Fitting an antibody to a DUF2007 domain

The site on the DUF2007 domain-containing protein from Methanomicrobiaceae posed a mixed chemical problem. A glycine-rich loop offered backbone groups and an arginine for hydrogen bonding, while the neighbouring strands and helices set acidic side chains among oily ones. The binder, an antibody Fv, faced both kinds of surface at once. Nothing here was measured; every structure and outcome was predicted.

Target sequence: MVIRVHEQKDLIEKVKLVFSNYTDLDIVMGELASLGFLRTGGNPDILALENTELELYIHINIDNNEKILNYEVLTFDDIKKSLE

Starting antibody: VH: EVKLHQSGAELVNPGASVKISCKAPGYLFKISATEWVKQRPGHGLEWIGEISPFFRTINYNEKFKDKATFTADTSSNTAYMQLSSLTSDDSAVYYCAKHSPVYWGQGTTVTVSS VL: DIELTQSPSSMYASLGERVTITCKASQDIRHNVNWFQQKPGKSPKTLIYHSNVLFDGVPSRFSGSGSGQDYSLIISSLEFEDMGIYYCLQTRSKPYTFGGGTKLELK

Predicted structure:
Amino acid sequence: MVIRVHEQKDLIEKVKLVFSNYTDLDIVMGELASLGFLRTGGNPDILALENTELELYIHINIDNNEKILNYEVLTFDDIKKSLE
Amino acid sequence: EVKLHQSGAELVNPGASVKISCKAPGYLFKISATEWVKQRPGHGLEWIGEISPFFRTINYNEKFKDKATFTADTSSNTAYMQLSSLTSDDSAVYYCAKHSPVYWGQGTTVTVSS
Amino acid sequence: DIELTQSPSSMYASLGERVTITCKASQDIRHNVNWFQQKPGKSPKTLIYHSNVLFDGVPSRFSGSGSGQDYSLIISSLEFEDMGIYYCLQTRSKPYTFGGGTKLELK
Repeated sequence: MVIRVHEQKDLIEKVKLVFSNYTDLDIVMGELASLGFLRTGGNPDILALENTELELYIHINIDNNEKILNYEVLTFDDIKKSLE
Repeated sequence: EVKLHQSGAELVNPGASVKISCKAPGYLFKISATEWVKQRPGHGLEWIGEISPFFRTINYNEKFKDKATFTADTSSNTAYMQLSSLTSDDSAVYYCAKHSPVYWGQGTTVTVSS
Repeated sequence: DIELTQSPSSMYASLGERVTITCKASQDIRHNVNWFQQKPGKSPKTLIYHSNVLFDGVPSRFSGSGSGQDYSLIISSLEFEDMGIYYCLQTRSKPYTFGGGTKLELK
């Protein structure tokens, strides 16, 4: 829907600001949780999160010291392609 | 609203097996691990383990590895937990949950007859 | 396995009272703690996740705090509907483990 697409875009920008403003994993996870992102689990090397309402996904790659290496924001369409 | 629907109550004989189902919305089922939790009356909550179709992983709490078996059917968006060799200690309410867990099913009561 | 020790195991409190329930972990869990409320015959209801993030639809009188090994759930002004059992859960490492619960009863 048009409203949900607009809300998705706004949320993506807020996610980018979190990673722009913070480097500490614990702080980042708290900020993302406040934006409605919950851990989906299942992988020890990727912190995978979902905002269920807006169907947005975040994958965070971390090193062995839990430092953030990079992140990726994915839509449902992006995730769907990875499941094929 | 995330809704997880579990199968109904079970009354079973000692030594038998039971299979509990947990149906999730399709958009959620494949992406999020399904967690399983045991609650005995007055004894709190125990994490049994999880299954993730997305990452193709299964993790059992060591305590339950010989008791519980997880499967998933992606065509029906349903996760299953089978409990084997049932004893009275297995009489409990069993929950499925998602998001480590944050969303909970309604619970399935298993009663093992004496 | 990470052990969670909840305190107290049960308590009585009056309407309007500030209630604090604590959860102590056997090792640093880095804010990976969720709090749940459970009413008799019902599923757990998530209150707080990631130590201090209030879940949608949960009244603002609930809050969470803490760091390292020591975490708390706080009810700023107890209401009648807050009776029930409260659990903490650590999600830092598998197996995930729950605290023993705190039964909250009104005086």

Heavy-chain residues carry the prefix H:, light-chain residues L:, and target residues none. Numbering runs sequentially along each chain and follows no antibody scheme.

In the starting model, both chains met the target loop around Leu38 and Arg39. The heavy chain also reached Glu50 and a hydrophobic patch including Tyr57, Phe76 and Ile79, while the light chain lay along the helix bearing Asp26 and Ala33. Each mutant was made from the best design so far, the incumbent, and compared with it.

The first mutant had asparagine in place of H:His99, a CDR-H3 residue that lay against Leu38, Arg39 and Thr40 and hydrogen-bonded to Glu50. It was predicted to bind more avidly than the starting design, and became the incumbent. Asparagine gave up Thr40 but kept the Glu50 bond and added one to the Arg39 backbone. Its compact amide probably linked loop and strand better than the ring had.

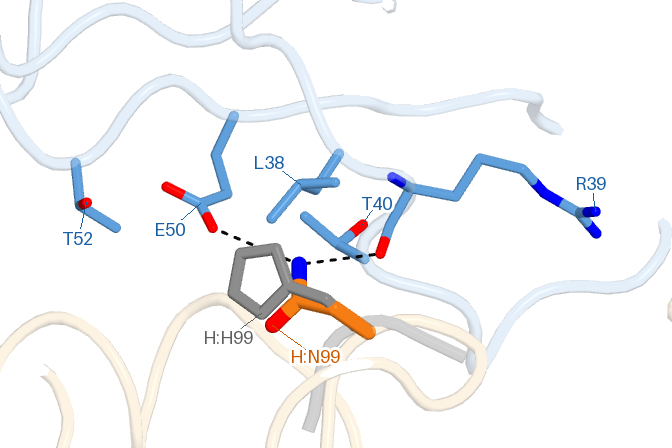
Asparagine (orange) in place of H:His99 (gray), with target Leu38, Arg39, Thr40, Glu50 and Thr52 in blue. Here and below, any dashes link polar atoms that lie close in one sampled model; a bond that most other predictions lack is treated as absent in the text.

Next came leucine in place of H:Lys30, which touched Leu83, and glycine in place of L:Thr91, which bonded to Arg39 through backbone and side chain. In predicted binding, the advantage went to the mutant, and both mutations were kept. Leucine still met Leu83, glycine retained the backbone bond, and Arg39 gained H:Ser100 as a partner while losing L:Tyr96. An oilier neighbour for Leu83 or more room around Arg39 could have been responsible.

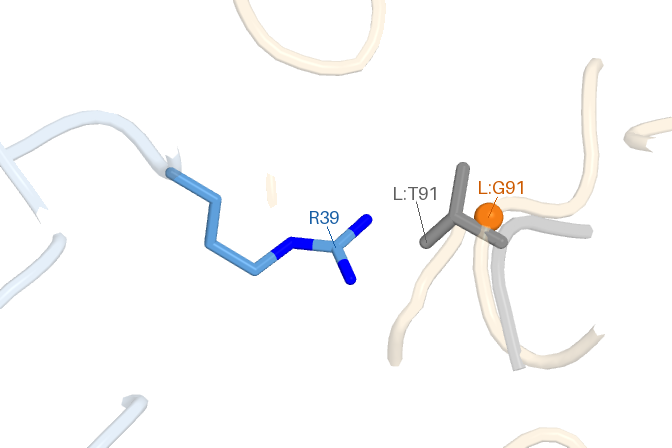
Glycine in place of L:Thr91, with target Arg39.

Valine in place of H:Ser100, that new partner of Arg39, was paired with leucine in place of L:Val33, which had no lasting target contact. The prediction showed essentially no change in affinity, so the incumbent stayed. Valine rested against Arg39 without a hydrogen bond, but L:Asn32 supplied one, perhaps compensating.

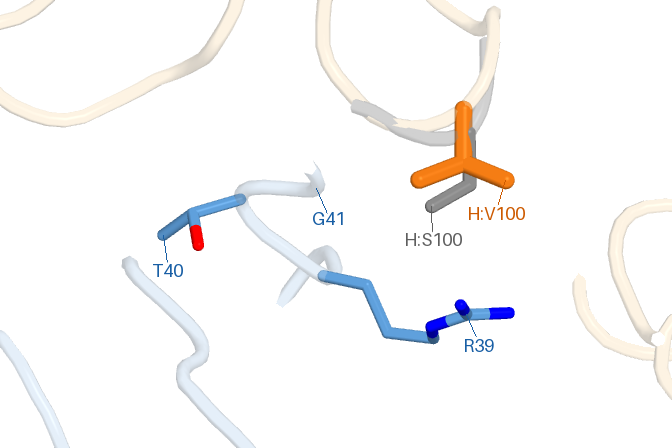
Valine in place of H:Ser100, with target Arg39, Thr40 and Gly41.

Another mutant carried threonine in place of both H:Ala33, which bonded backbone to backbone with Thr40, and H:Asn99, which linked Arg39 to Glu50. It was flagged as probably far looser than the incumbent and dropped. H:Thr99 kept Glu50 but let go of Arg39, and although H:Thr33 bonded to Thr40, H:Ser32 and H:Thr57 lost their holds on the loop. New bonds formed elsewhere, yet the branched side chains may have unseated the loop; neither could be blamed alone.

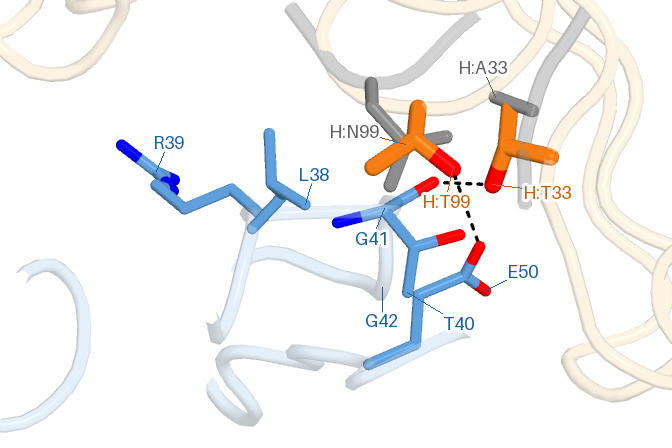
Threonine in place of H:Asn99 and H:Ala33, with target Leu38 through Gly42 and Glu50.

Valine in place of H:Ser100 was then tried by itself, removing the hydroxyl that bonded to Arg39. This binder was expected to hold the target about as avidly as the incumbent, which remained. Again L:Asn32 bonded to Arg39 and H:Ala33 settled against Gly41, suggesting that the hydroxyl was replaceable.

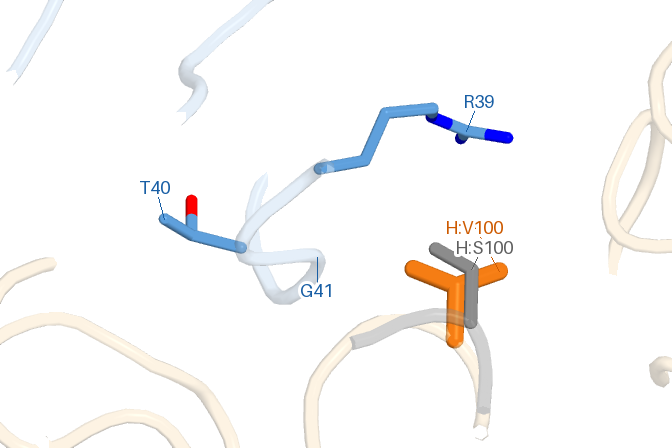
Valine in place of H:Ser100, beside target Arg39, Thr40 and Gly41.

Glutamate in place of H:Phe54, a CDR-H2 residue leaning on Tyr57, came with threonine in place of H:Ser100 beside Arg39. The computed binding comparison was a tie, and neither was adopted. Glutamate hydrogen-bonded to His59, while Arg39 touched the threonine and bonded to L:Asn32 and L:Tyr96. These polar contacts may have offset the lost ring, or the ring may have contributed little.

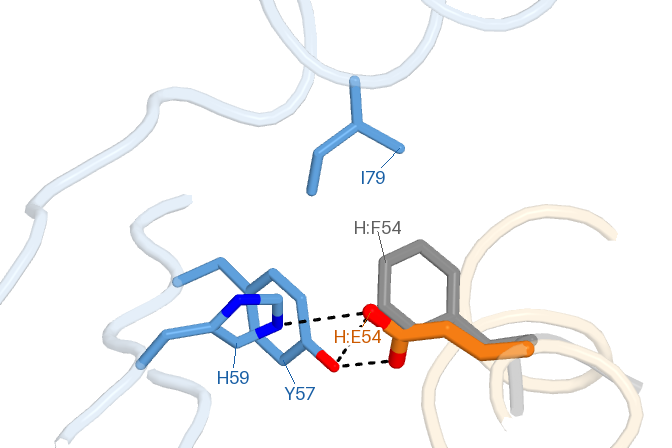
Glutamate in place of H:Phe54, with target Tyr57, His59 and Ile79.

Leucine in place of H:Ile31 altered a CDR-H1 residue that nestled among Glu50, Tyr57, Phe76 and Ile79 and bonded through its backbone to Thr40. Modelled affinity was about unchanged, and isoleucine stayed. Leucine lost Thr40 and Glu50 but still covered the hydrophobic patch, which was plausibly the main job of this position.

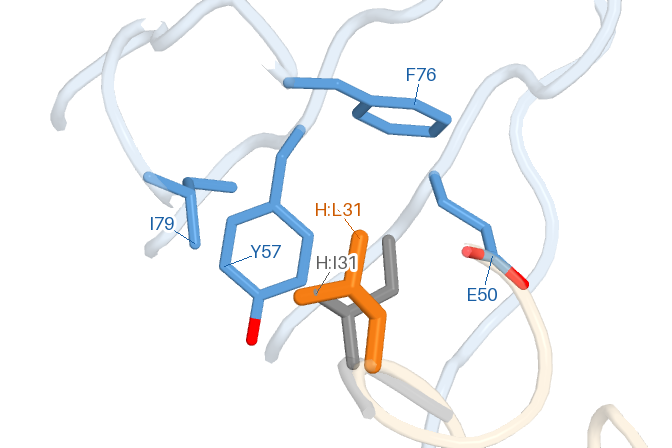
Leucine in place of H:Ile31, with target Glu50, Tyr57, Phe76 and Ile79.

The next mutant had lysine in place of H:Ser32, which touched Thr40, and arginine in place of H:Glu50, which grazed Gly41 and Gly42. It was predicted to be far looser than the incumbent and was discarded. No reliable bound arrangement emerged, so there were no contacts to interpret. Long, positive side chains may have crowded a loop that already carried an arginine.

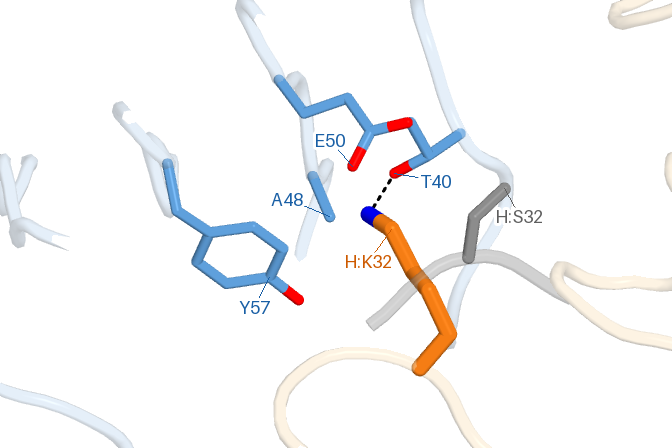
Lysine in place of H:Ser32, with target Thr40, Ala48, Glu50 and Tyr57.

Aspartate in place of H:Ser100, the Arg39 partner, was combined with serine in place of L:Val53, which covered Ala33 and Ser34. This binder was expected to bind far less avidly than the incumbent and was set aside. Aspartate did form a salt bridge with Arg39, but serine only skimmed Ala33, and H:Ser32 lost Thr40. Burying a carboxylate may have cost more than the bridge repaid, or the weakened helix contact may have mattered.

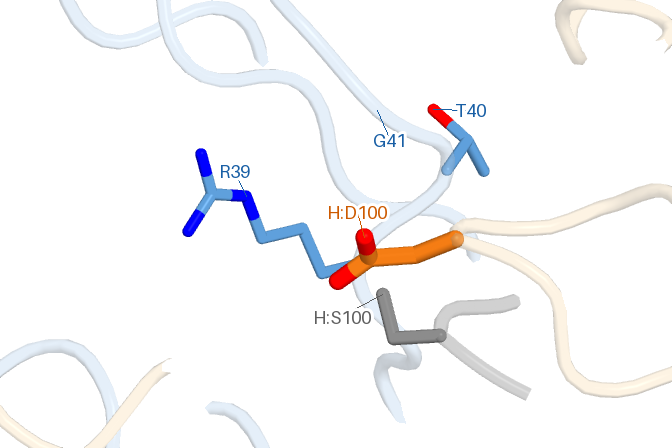
Aspartate in place of H:Ser100, with target Arg39, Thr40 and Gly41.

A broader mutant put serine in place of both H:Ile31, on the hydrophobic patch, and H:Glu50, near Gly42. It also had methionine in place of H:Phe55, which spanned Gly42, Asn43, Ile46 and Ala48, and arginine in place of H:Val102, which touched Leu38. Predicted binding gave the incumbent a large advantage, and it stayed. The mutant could not be placed on the target with confidence. Disturbing several nonpolar contacts together was a plausible cause, though no single mutation was isolated.

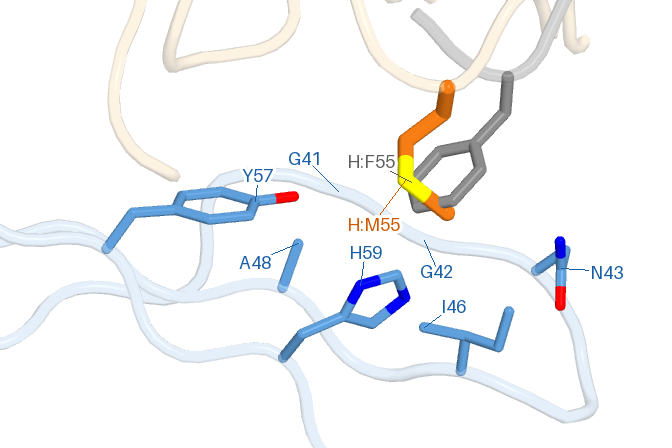
Methionine in place of H:Phe55, with target residues including Gly42, Asn43, Ile46 and Ala48.

Valine in place of H:Ser100, beside Arg39, then returned with asparagine in place of L:His31, tyrosine in place of L:Arg92 and leucine in place of L:Lys94. The histidine had no persistent contact, the arginine formed a salt bridge with Glu66, and the lysine brushed Gly42 and Asn43. The result was a predicted gain in affinity, and this mutant became the incumbent. L:Leu94 met Pro44, H:Val100 lay against Arg39, L:Tyr92 hardly reached it, and L:Asn31 stayed free. Elsewhere, H:Tyr27 gained contacts with Glu50 and Glu55. Since valine alone had tied, the gain probably involved the light-chain mutations, perhaps through a small shift of the whole interface.

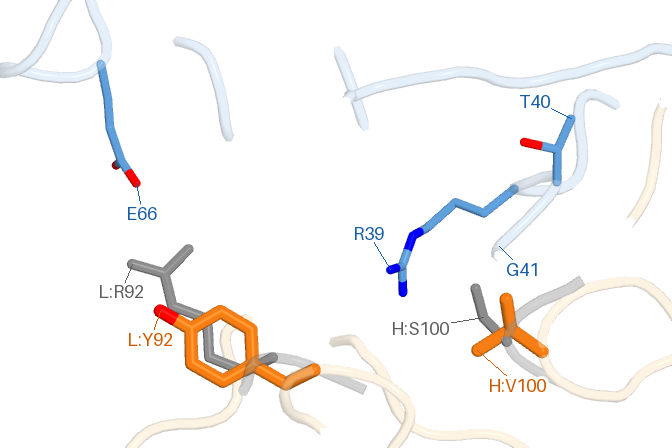
Valine in place of H:Ser100 and tyrosine in place of L:Arg92, with target Arg39, Thr40, Gly41 and Glu66.

Threonine in place of H:Ser32, now only grazing Thr40, accompanied glycine in place of L:Leu94, the Pro44 contact. Binding was flagged as probably indistinguishable from the incumbent's in the model, and neither was kept. Threonine pressed against Thr40 and Glu50, while the Pro44 contact vanished and H:Tyr27 left Glu50. Either the gains balanced the losses or those contacts were individually modest.

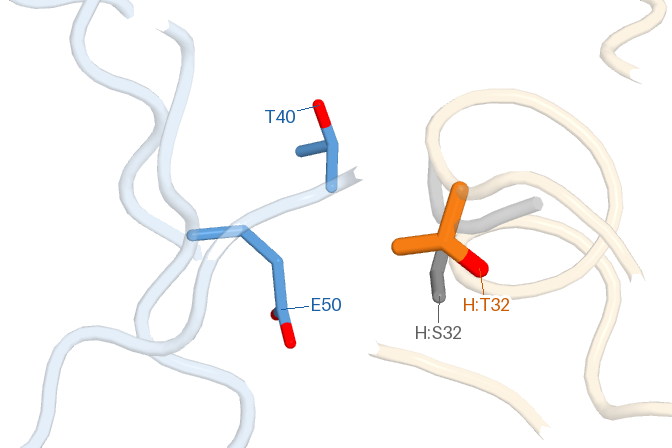
Threonine in place of H:Ser32, with target Thr40 and Glu50.

Lysine in place of L:Tyr92 changed a CDR-L3 residue at the fringe of Arg39. The mutant was predicted to bind about as avidly as the incumbent, so tyrosine remained. Lysine made the same glancing contact and did not recover the Glu66 salt bridge, suggesting that the aromatic ring added little.

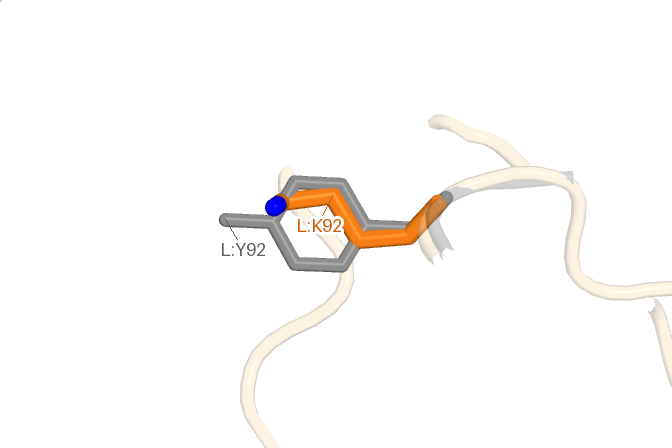
Lysine in place of L:Tyr92, with no target residue near enough to draw.

Valine in place of H:Phe54 removed the ring that rested on Tyr57. Against the incumbent, computed binding came out even, and phenylalanine was retained. Valine made no stable contact, while H:Leu28 picked up Glu50. Together with the earlier glutamate, this implied a tolerant position.

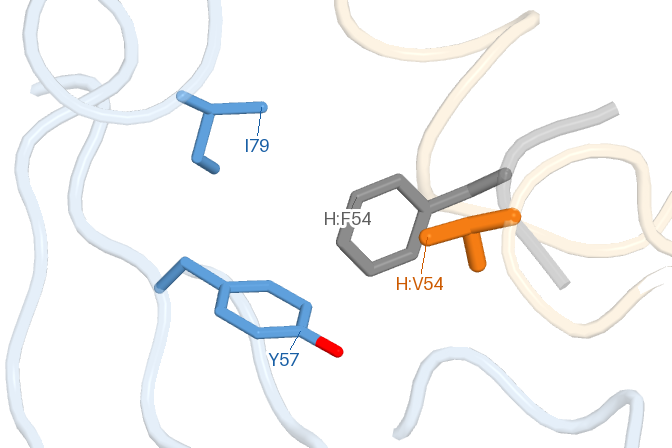
Valine in place of H:Phe54, with target Tyr57 and Ile79.

Serine in place of H:Val100, which lay against Arg39, was joined by leucine in place of L:Phe55, which had no regular target contact. The prediction was a loss in affinity, and the incumbent stood. Serine regained its Arg39 bond, but H:Tyr27 lost its bonds to Glu50 and the Leu56 backbone. Serine and valine had tied earlier, so the cause may have been an indirect effect of L:Leu55, or a preference for valine in the altered surroundings.

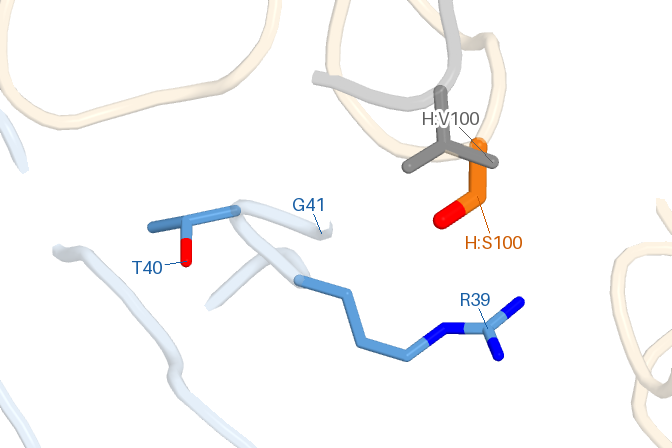
Serine in place of H:Val100, with target Arg39, Thr40 and Gly41.

Another mutant had aspartate in place of H:Leu28, which touched Thr52, and glutamine in place of H:Ala33, which held Thr40 and Gly41. With them came lysine in place of L:Arg30, salt-bridged to Asp26 and Glu66, and asparagine in place of L:Ser93, which made no consistent contact. It was predicted to be far looser than the incumbent and was rejected. The backbone bond to Thr40 and the Asp26 bridge disappeared, aspartate scarcely reached Thr52, and H:Tyr27 lost Glu50 and Leu56. The bulkier glutamine may have pushed the loop away, but the blame could not be apportioned.

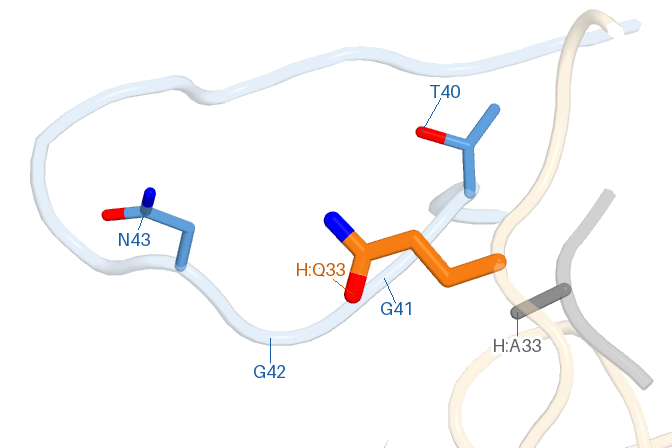
Glutamine in place of H:Ala33, with target Thr40, Gly41, Gly42 and Asn43.

The best design overall was therefore the eleventh mutant, which differed from the start by H:Leu30, H:Asn99, H:Val100, L:Asn31, L:Gly91, L:Tyr92 and L:Leu94. It was predicted to bind far better than the starting antibody, with a confidently modelled interface.

Final antibody: VH: EVKLHQSGAELVNPGASVKISCKAPGYLFLISATEWVKQRPGHGLEWIGEISPFFRTINYNEKFKDKATFTADTSSNTAYMQLSSLTSDDSAVYYCAKNVPVYWGQGTTVTVSS VL: DIELTQSPSSMYASLGERVTITCKASQDIRNNVNWFQQKPGKSPKTLIYHSNVLFDGVPSRFSGSGSGQDYSLIISSLEFEDMGIYYCLQGYSLPYTFGGGTKLELK

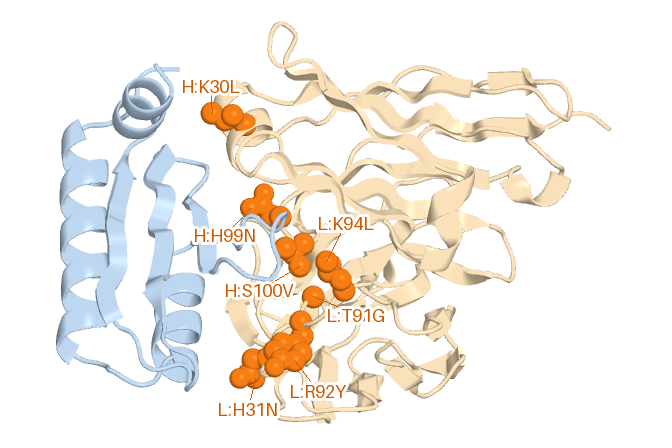
The final complex, with the target pale blue, the binder pale orange and side chains that differ from the start as orange spheres.

The predictions favored a binder that fitted closely to the backbone of the loop from Leu38 to Gly42. That meant a compact amide at H:99 linking Arg39 to Glu50, the only gain traced to a single mutation, and probably small residues at H:33 and L:91, whose backbones bonded to Thr40 and Arg39. Around this core, the favored design kept aliphatic side chains at H:30 and H:31 for the hydrophobic patch, at H:102 for Leu38 and at L:53 for Ala33. It also retained aromatic rings at H:27 and H:55, and arginine at L:30 for Asp26 and Glu66, although these were never tested singly.

Positions H:54 and L:92 tolerated quite different side chains, and H:100 generally accepted small uncharged ones. The predictions disfavored combinations that brought bulk, branching at H:33 and H:99, or new charge against the loop, or that made its nonpolar surroundings face polar residues, even when a new salt bridge formed.